# Mutating a nanobody against an Enterocloster HPr domain-containing protein

Target: MRTRRNAMQYLEIYFKNMEEMVDFVRRANTVEADVDLQFGHILVDAKSIQGVLAMGCGCHAKAVVHSQDPEDLERLKAKA

Starting nanobody, numbered sequentially along the chain: QVQLVESGGGSVQAGGSLRLSCAASGVTLSSSATGWFRQAPGKQREFVAAITSDGSETYYADSVKGRFTITRDNAKNTMYLQMDSLKPEDTAVYYCNAGSSSDSDEPNNYWGQGTQVTVSS

Computed backbone of the complex, before any changes:
Amino acid sequence: MRTRRNAMQYLEIYFKNMEEMVDFVRRANTVEADVDLQFGHILVDAKSIQGVLAMGCGCHAKAVVHSQDPEDLERLKAKA
Amino acid sequence: QVQLVESGGGSVQAGGSLRLSCAASGVTLSSSATGWFRQAPGKQREFVAAITSDGSETYYADSVKGRFTITRDNAKNTMYLQMDSLKPEDTAVYYCNAGSSSDSDEPNNYWGQGTQVTVSS
Repeated sequence: MRTRRNAMQYLEIYFKNMEEMVDFVRRANTVEADVDLQFGHILVDAKSIQGVLAMGCGCHAKAVVHSQDPEDLERLKAKA
Repeated sequence: QVQLVESGGGSVQAGGSLRLSCAASGVTLSSSATGWFRQAPGKQREFVAAITSDGSETYYADSVKGRFTITRDNAKNTMYLQMDSLKPEDTAVYYCNAGSSSDSDEPNNYWGQGTQVTVSS
């Protein structure tokens, strides 16, 4: 059941190359809540491989996670 | 020095096929995800296809699924895009893209010069 929440969580991201973008989209697709990526003033669906890759690598983005569940944020973080 | 050189573009009739090649030097294509993008006149560059570093997964834009196939020959350090059932809307300059494993803060992705594909109705 998909439900938008009032509060959001945020994650700052730098996509160095295409592999990092692909891996992020995979992780976003494991999260039930809506996830957006903000590239400057442009907002794309973080679950859309086509939409995210179209922005190109070598850029900064902010993930906008539409839930208060901290596990959703943790699923988006790259494992060090 | 990193170089990506596309080839195989040209003119074909709708329904025809072309195979694009991207030969790489100075970077190993299997060390990162690599892919193809295209840009038609007056439009933004759009994603076409990608293949993961280990080759286990491929991704395609919805507009090309079932018609285009991305492959990679690691021994030749060359990536391919087989384009079948071509349509006039596939007309564009096609670019290959590869990254590197650099630890720099700077963008570390590379683009080829592009190869023109023209599909006549």

Every structure and binding outcome here is a computed prediction, and none has been measured.

## CDR1 and its neighboring loops

Round 1. Is Ala33Asn an upgrade over the starting design?

Prediction: No, it is a downgrade. In CDR1, Ala33 rests against the target's Met18 and Glu19, and its backbone hydrogen-bonds to Glu19. Asparagine yields no reliable binding pose, perhaps because its polar amide is a poor neighbor for methionine.

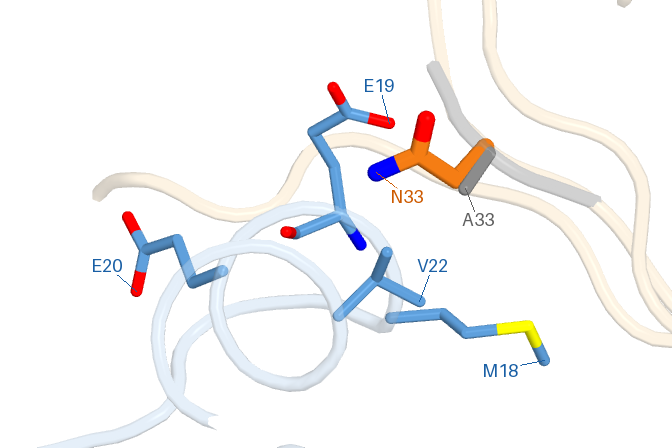
Ala33Asn laid onto the earlier pose near Met18, Glu19 and Val22, with the old side chain gray, the new one orange and target residues blue. Each close-up shows one of several predicted models, with close polar atoms joined by dashes; the text follows the consensus of the predictions, so the two can differ.

Round 2. Would one expect Ser53Gly with Gly99Asp to bind less well than the starting design?

Prediction: Yes, weaker binding is expected. Ser53 in CDR2 grazes the target's Glu19, and Gly99 in CDR3 grazes its Asn17. The double mutant cannot be placed with confidence, and the two effects cannot be separated.

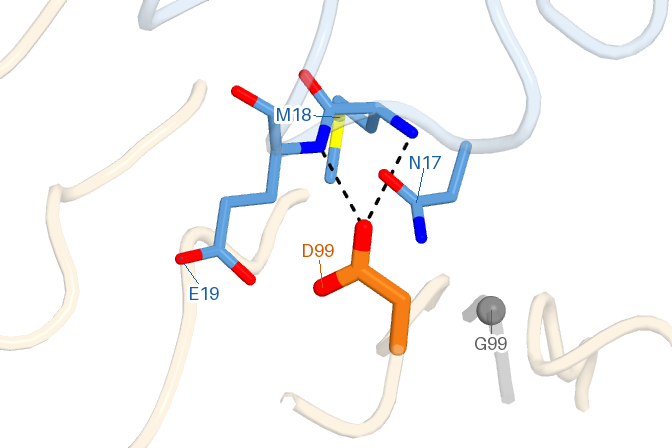
Gly99Asp near the target's Asn17, Met18 and Glu19.

Round 3. Should Glu106Trp with Asn108Asp bind worse than the starting design?

Prediction: Yes, worse. Both sit in CDR3, where Glu106 makes no lasting contact and Asn108 leans on the target's Lys16. Aspartate might pair with that lysine in principle, but no dependable pose emerges. Either mutation could be responsible.

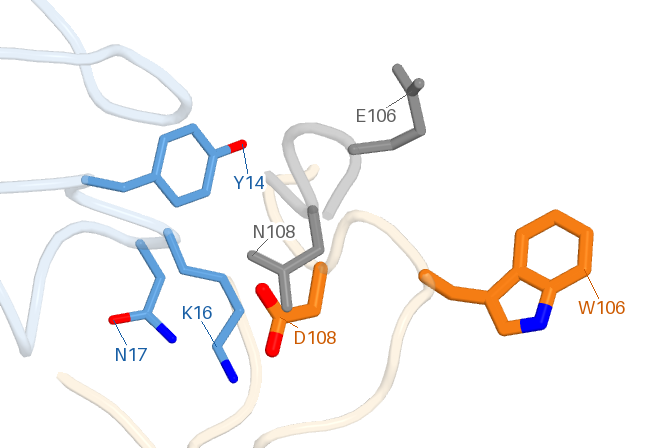
Asn108Asp and Glu106Trp with the target's Tyr14, Lys16 and Asn17.

Round 4. How does Gly99Leu affect binding strength?

Prediction: Binding strength decreases. The light touch of Gly99 on the target's Asn17 gives way to an uncertain pose. Leucine may crowd this spot or restrict a bend that glycine allows.

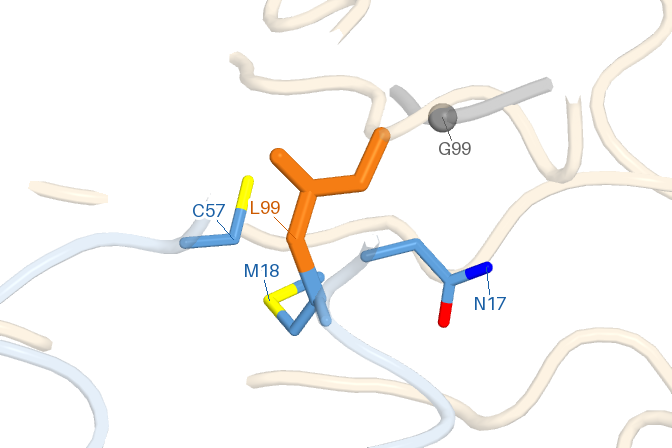
Gly99Leu near the target's Asn17, Met18 and Cys57.

Round 5. What does Ala33Val do to the interaction with the target?

Prediction: It tightens the interaction greatly. Valine keeps alanine's contacts with Met18 and Glu19, including the backbone hydrogen bond, and also reaches the target's Val22. Its two extra methyl groups probably fill a nonpolar gap against this helix. In CDR3, the backbone of Asn108 gains a hydrogen bond to the target's Asn17, while Asn109 leaves the target's Cys57. Val33 is carried forward.

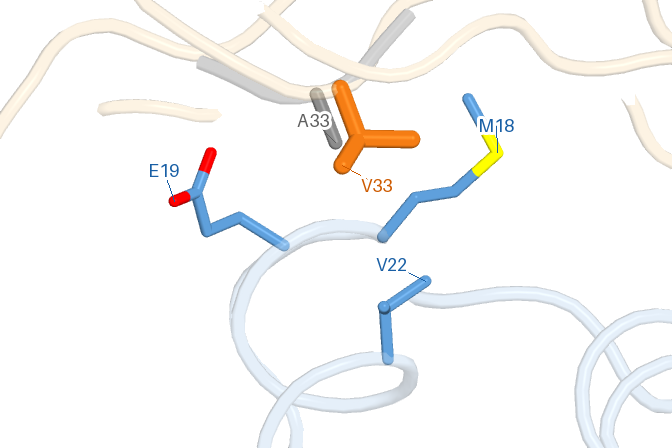
Ala33Val against the target's Met18, Glu19 and Val22.

Round 6. Is Ser32Asn an upgrade over the best design so far?

Prediction: No, it is a sideways move. Serine and asparagine at this CDR1 position both merely brush the target's Glu19. Ser32 stays.

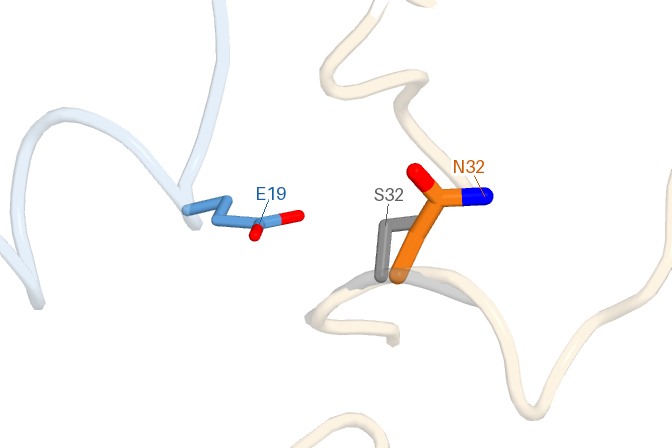
Ser32Asn beside the target's Glu19.

Round 7. Would one expect Gly99Lys to bind less well than the best design so far?

Prediction: Yes, weaker binding is expected. Lysine makes fuller contact with the target's Asn17 than glycine does, but the backbone bond from the binder's Asn108 to Asn17 disappears. Acidic, nonpolar and basic replacements have now all appeared in poorer designs, suggesting that position 99 needs glycine's smallness or flexibility.

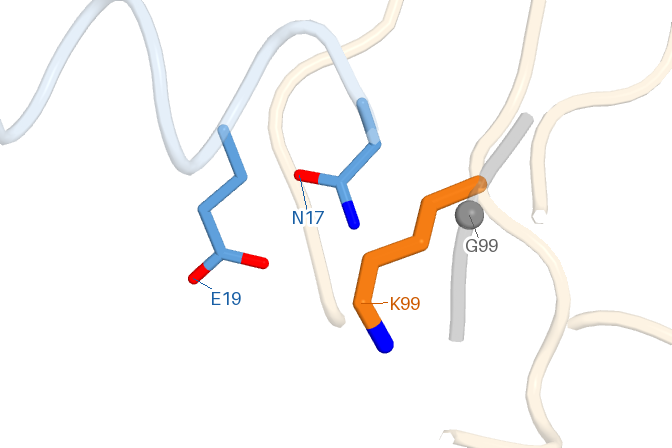
Gly99Lys near the target's Asn17 and Glu19.

## Around the target's Met18

Round 8. Should Ala50His bind worse than the best design so far?

Prediction: Yes, much worse. Ala50 in CDR2 lies against the target's Met18, and histidine leaves no credible pose. A bulky, polar ring probably cannot fit where one methyl group meets the methionine.

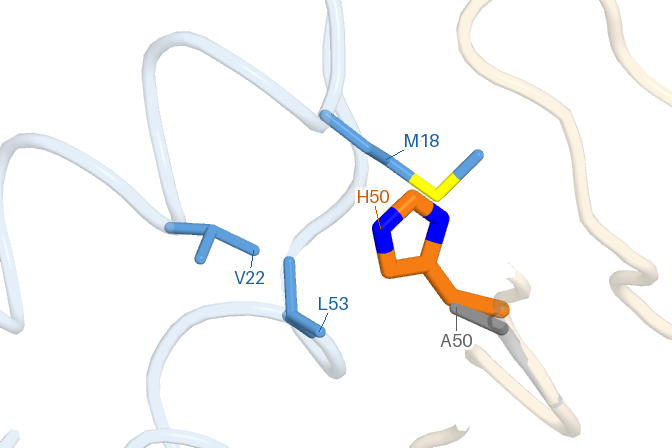
Ala50His near the target's Met18, Val22 and Leu53.

Round 9. How does Thr34Ile affect binding strength?

Prediction: Binding strength decreases. Either residue at this CDR1 position only skims the target's Met18, so the added nonpolar bulk gains no packing. The backbone bond from Asn108 to the target's Asn17 is lost, which hints at an indirect effect on CDR3.

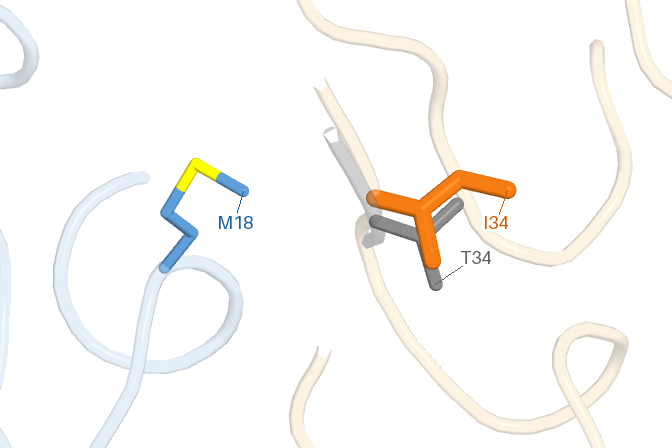
Thr34Ile beside the target's Met18.

Round 10. What does Val33Tyr with Asn108Ser do to the interaction?

Prediction: It loosens the interaction greatly. Val33 fits against the target's Met18, Glu19 and Val22, while Asn108 touches its Lys16 and bonds to its Asn17. The variant has no trustworthy pose. Tyrosine may be too large for valine's niche, though the serine could also contribute.

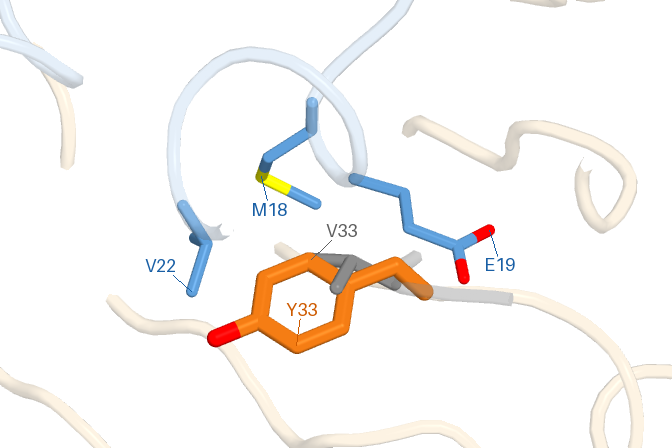
Val33Tyr near the target's Met18, Glu19 and Val22.

## Around the target's Asn17 and Glu19

Round 11. Is Asp103Ser with Asn108Thr an upgrade over the best design so far?

Prediction: Yes, it is an upgrade. In CDR3, Asp103 has no stable contact, whereas Ser103 just reaches the target's Ala80. Thr108 gives up asparagine's packing on Lys16 but keeps the backbone bond to Asn17.

Nearby, the backbones of the binder's Ser100 and Ser101 gain hydrogen bonds to the target's Asn17 and Glu19 respectively, and Ser101 also bonds to Glu20. Removing a negative charge may help the loop settle beside these glutamates, but neither mutation is tested alone. Both are carried forward.

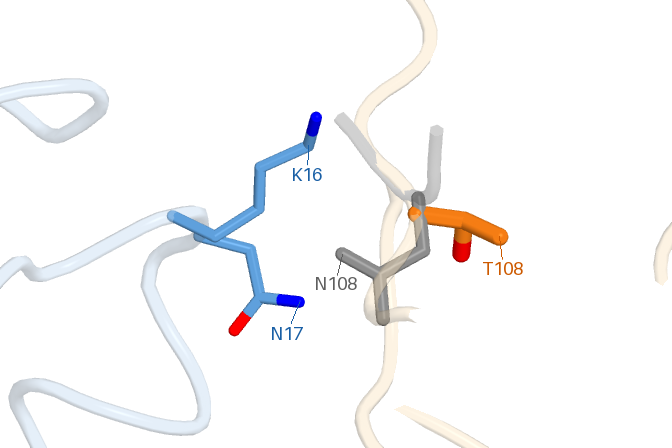
Asn108Thr beside the target's Lys16 and Asn17.

Round 12. Would one expect Ser32Gly to bind less well than the best design so far?

Prediction: No, better binding is expected. Glycine brushes the target's Glu19 just as serine does, so the contacts do not explain the gain. Backbone freedom next to Val33, which neither serine nor asparagine offers, may help. Gly32 is carried forward.

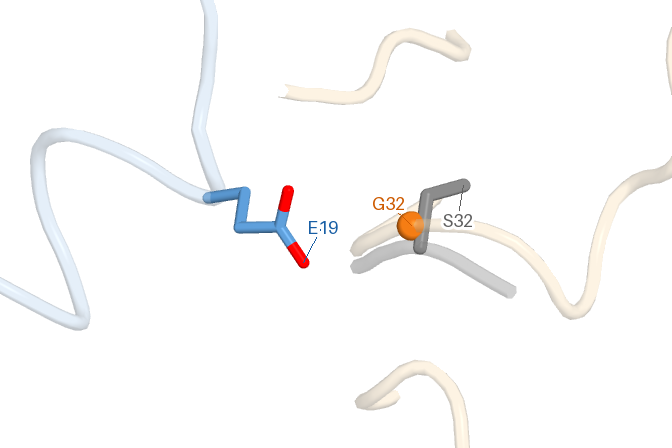
Ser32Gly beside the target's Glu19.

## The two sides of the interface

Round 13. Should Tyr59Arg bind worse than the best design so far?

Prediction: Yes, much worse. Tyr59, at the end of CDR2, covers the target's Ile49 and Leu53. With arginine, no convincing pose is found. A flexible, charged side chain probably makes a poor substitute for a ring on this hydrophobic patch.

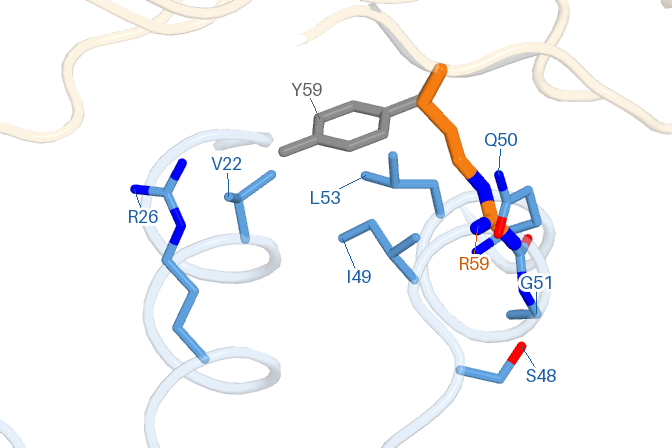
Tyr59Arg laid onto the earlier pose near the target's Val22, Arg26, Ile49 and Leu53.

Round 14. How does Glu57Asp with Asn109Glu affect binding strength?

Prediction: Binding strength decreases sharply. In CDR2, the shorter Asp57 retains the salt bridge to the target's Arg26. In CDR3, Asn109 lies against the target's Lys16 and hydrogen-bonds to its backbone, but Glu109 touches the target's Cys57 instead.

The binder shifts, so its Phe47 and Ala50 leave Met18 and its Phe37 leaves Gly56. A surviving salt bridge is apparently not enough to hold the pose, although either mutation could cause the shift.

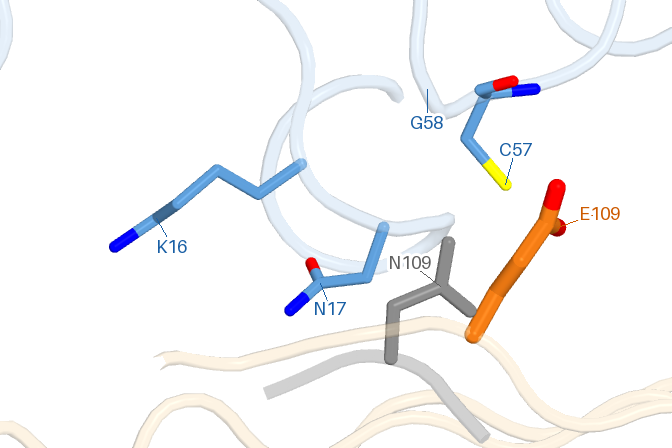
Asn109Glu near the target's Lys16, Asn17, Cys57 and Gly58.

Round 15. What does Val33Ala do to the interaction?

Prediction: It loosens the interaction greatly. Without valine against the target's Met18, Glu19 and Val22, the pose becomes unreliable. This reversal of round 5 suggests that the later gains still depend on filling that niche.

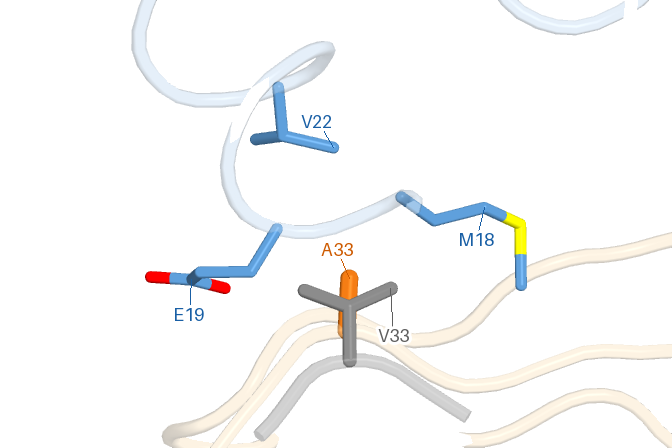
Val33Ala near the target's Met18, Glu19 and Val22.

Round 16. Is Pro107Trp an upgrade over the best design so far?

Prediction: No, it is a large downgrade. Pro107 in CDR3 nestles against the target's Lys16 and Glu20, and the tryptophan variant cannot be docked reliably. The swap adds bulk and removes proline's backbone constraint, either of which could upset the loop.

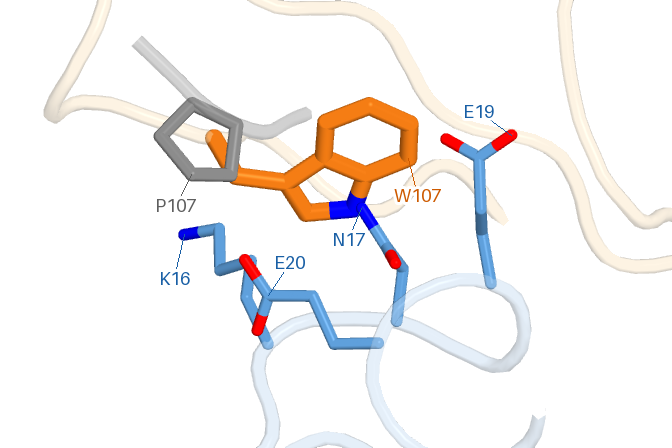
Pro107Trp laid onto the earlier pose near the target's Lys16, Asn17, Glu19 and Glu20.

## Loop positions around the interface

Round 17. Would one expect Ser31Lys to bind less well than the best design so far?

Prediction: No, comparable binding is expected. Like serine, lysine at this CDR1 position has only a glancing contact with the target's Glu19, and the opposite charges form no salt bridge. Ser31 stays.

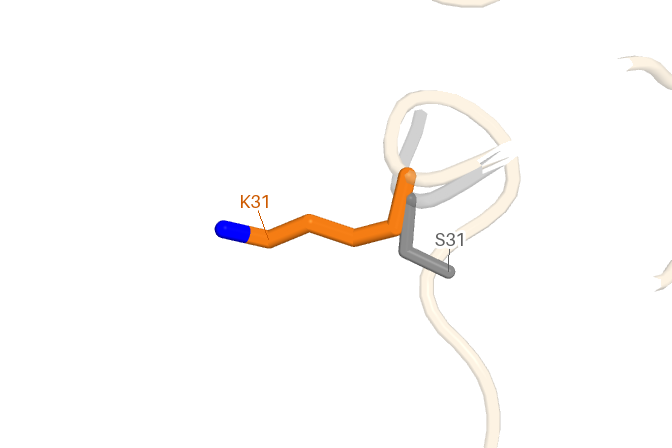
Ser31Lys, with no target residue close enough to be drawn.

Round 18. Should Ser103Gly bind worse than the best design so far?

Prediction: No, about the same. The faint contact with the target's Ala80 goes, and the backbone of the binder's Ser102 gains a hydrogen bond to Glu19. Ser103 stays, though its side chain seems dispensable. Any part it plays in round 11 may come from displacing aspartate.

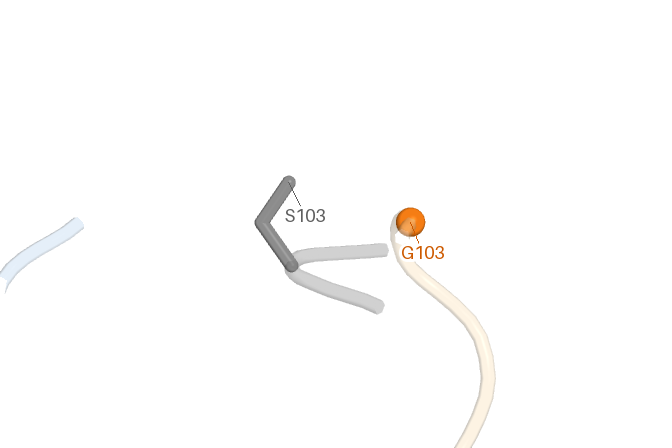
Ser103Gly, with the old binder laid onto the new pose and no target residue close enough to be drawn.

Round 19. How does Tyr59Phe with Thr108Met affect binding strength?

Prediction: Binding strength decreases sharply. Phe59 still covers the target's Ile49 and Leu53, and Met108 keeps the backbone bond to Asn17. The binder even gains a backbone bond from Val33 to Glu19 and packing between Asn109 and Asn17.

However, its Ser101 loses hydrogen bonds to Asn17, Glu19 and Glu20. The longer methionine may disturb CDR3, but an effect of losing tyrosine's hydroxyl cannot be excluded.

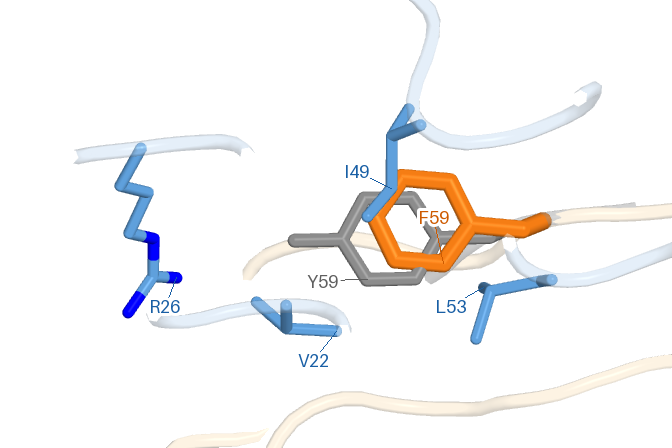
Tyr59Phe near the target's Val22, Arg26, Ile49 and Leu53.

## What this target wants from a binder

The best design overall comes from round 12 and carries Ser32Gly, Ala33Val, Asp103Ser and Asn108Thr. It is predicted to bind far better than the starting nanobody, with moderate confidence in the modelled interface.

Final sequence: QVQLVESGGGSVQAGGSLRLSCAASGVTLSSGVTGWFRQAPGKQREFVAAITSDGSETYYADSVKGRFTITRDNAKNTMYLQMDSLKPEDTAVYYCNAGSSSSSDEPTNYWGQGTQVTVSS

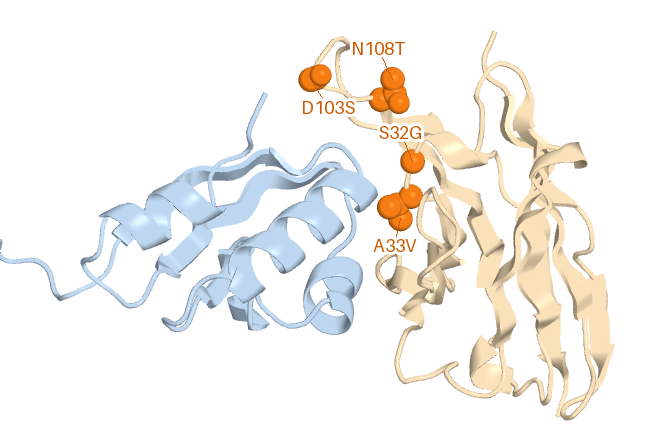
The whole final complex, with the target pale blue, the binder pale orange and side chains that differ from the start as orange spheres.

The predictions favor a closely fitted, largely nonpolar surface around the target's Met18. Binder position 33 does best with compact, branched valine, which also reaches Val22, and position 50 prefers small alanine to histidine. The binder's Phe37, Phe47 and Asn97 complete the packing around the methionine, though none is varied here. Its Tyr59 lays an aromatic ring over Ile49 and Leu53, while its Glu57 supplies a negative charge for Arg26.

Along the target's Lys16, Asn17, Glu19 and Glu20, the predictions favor a CDR3 that presents backbone groups and small, neutral side chains. Ser100, Ser101, Thr108 and Asn109 make the hydrogen bonds, and Pro107 adds packing. Glycine is preferred at binder positions 32 and 99, while positions 31 and 103 tolerate some change.

The predictions disfavor alanine or asparagine at position 33, added bulk at 50, 99 or 107, isoleucine at 34 and arginine at 59. They also caution against changes that add a contact while breaking the hydrogen bonds that CDR3 makes around the target's Asn17.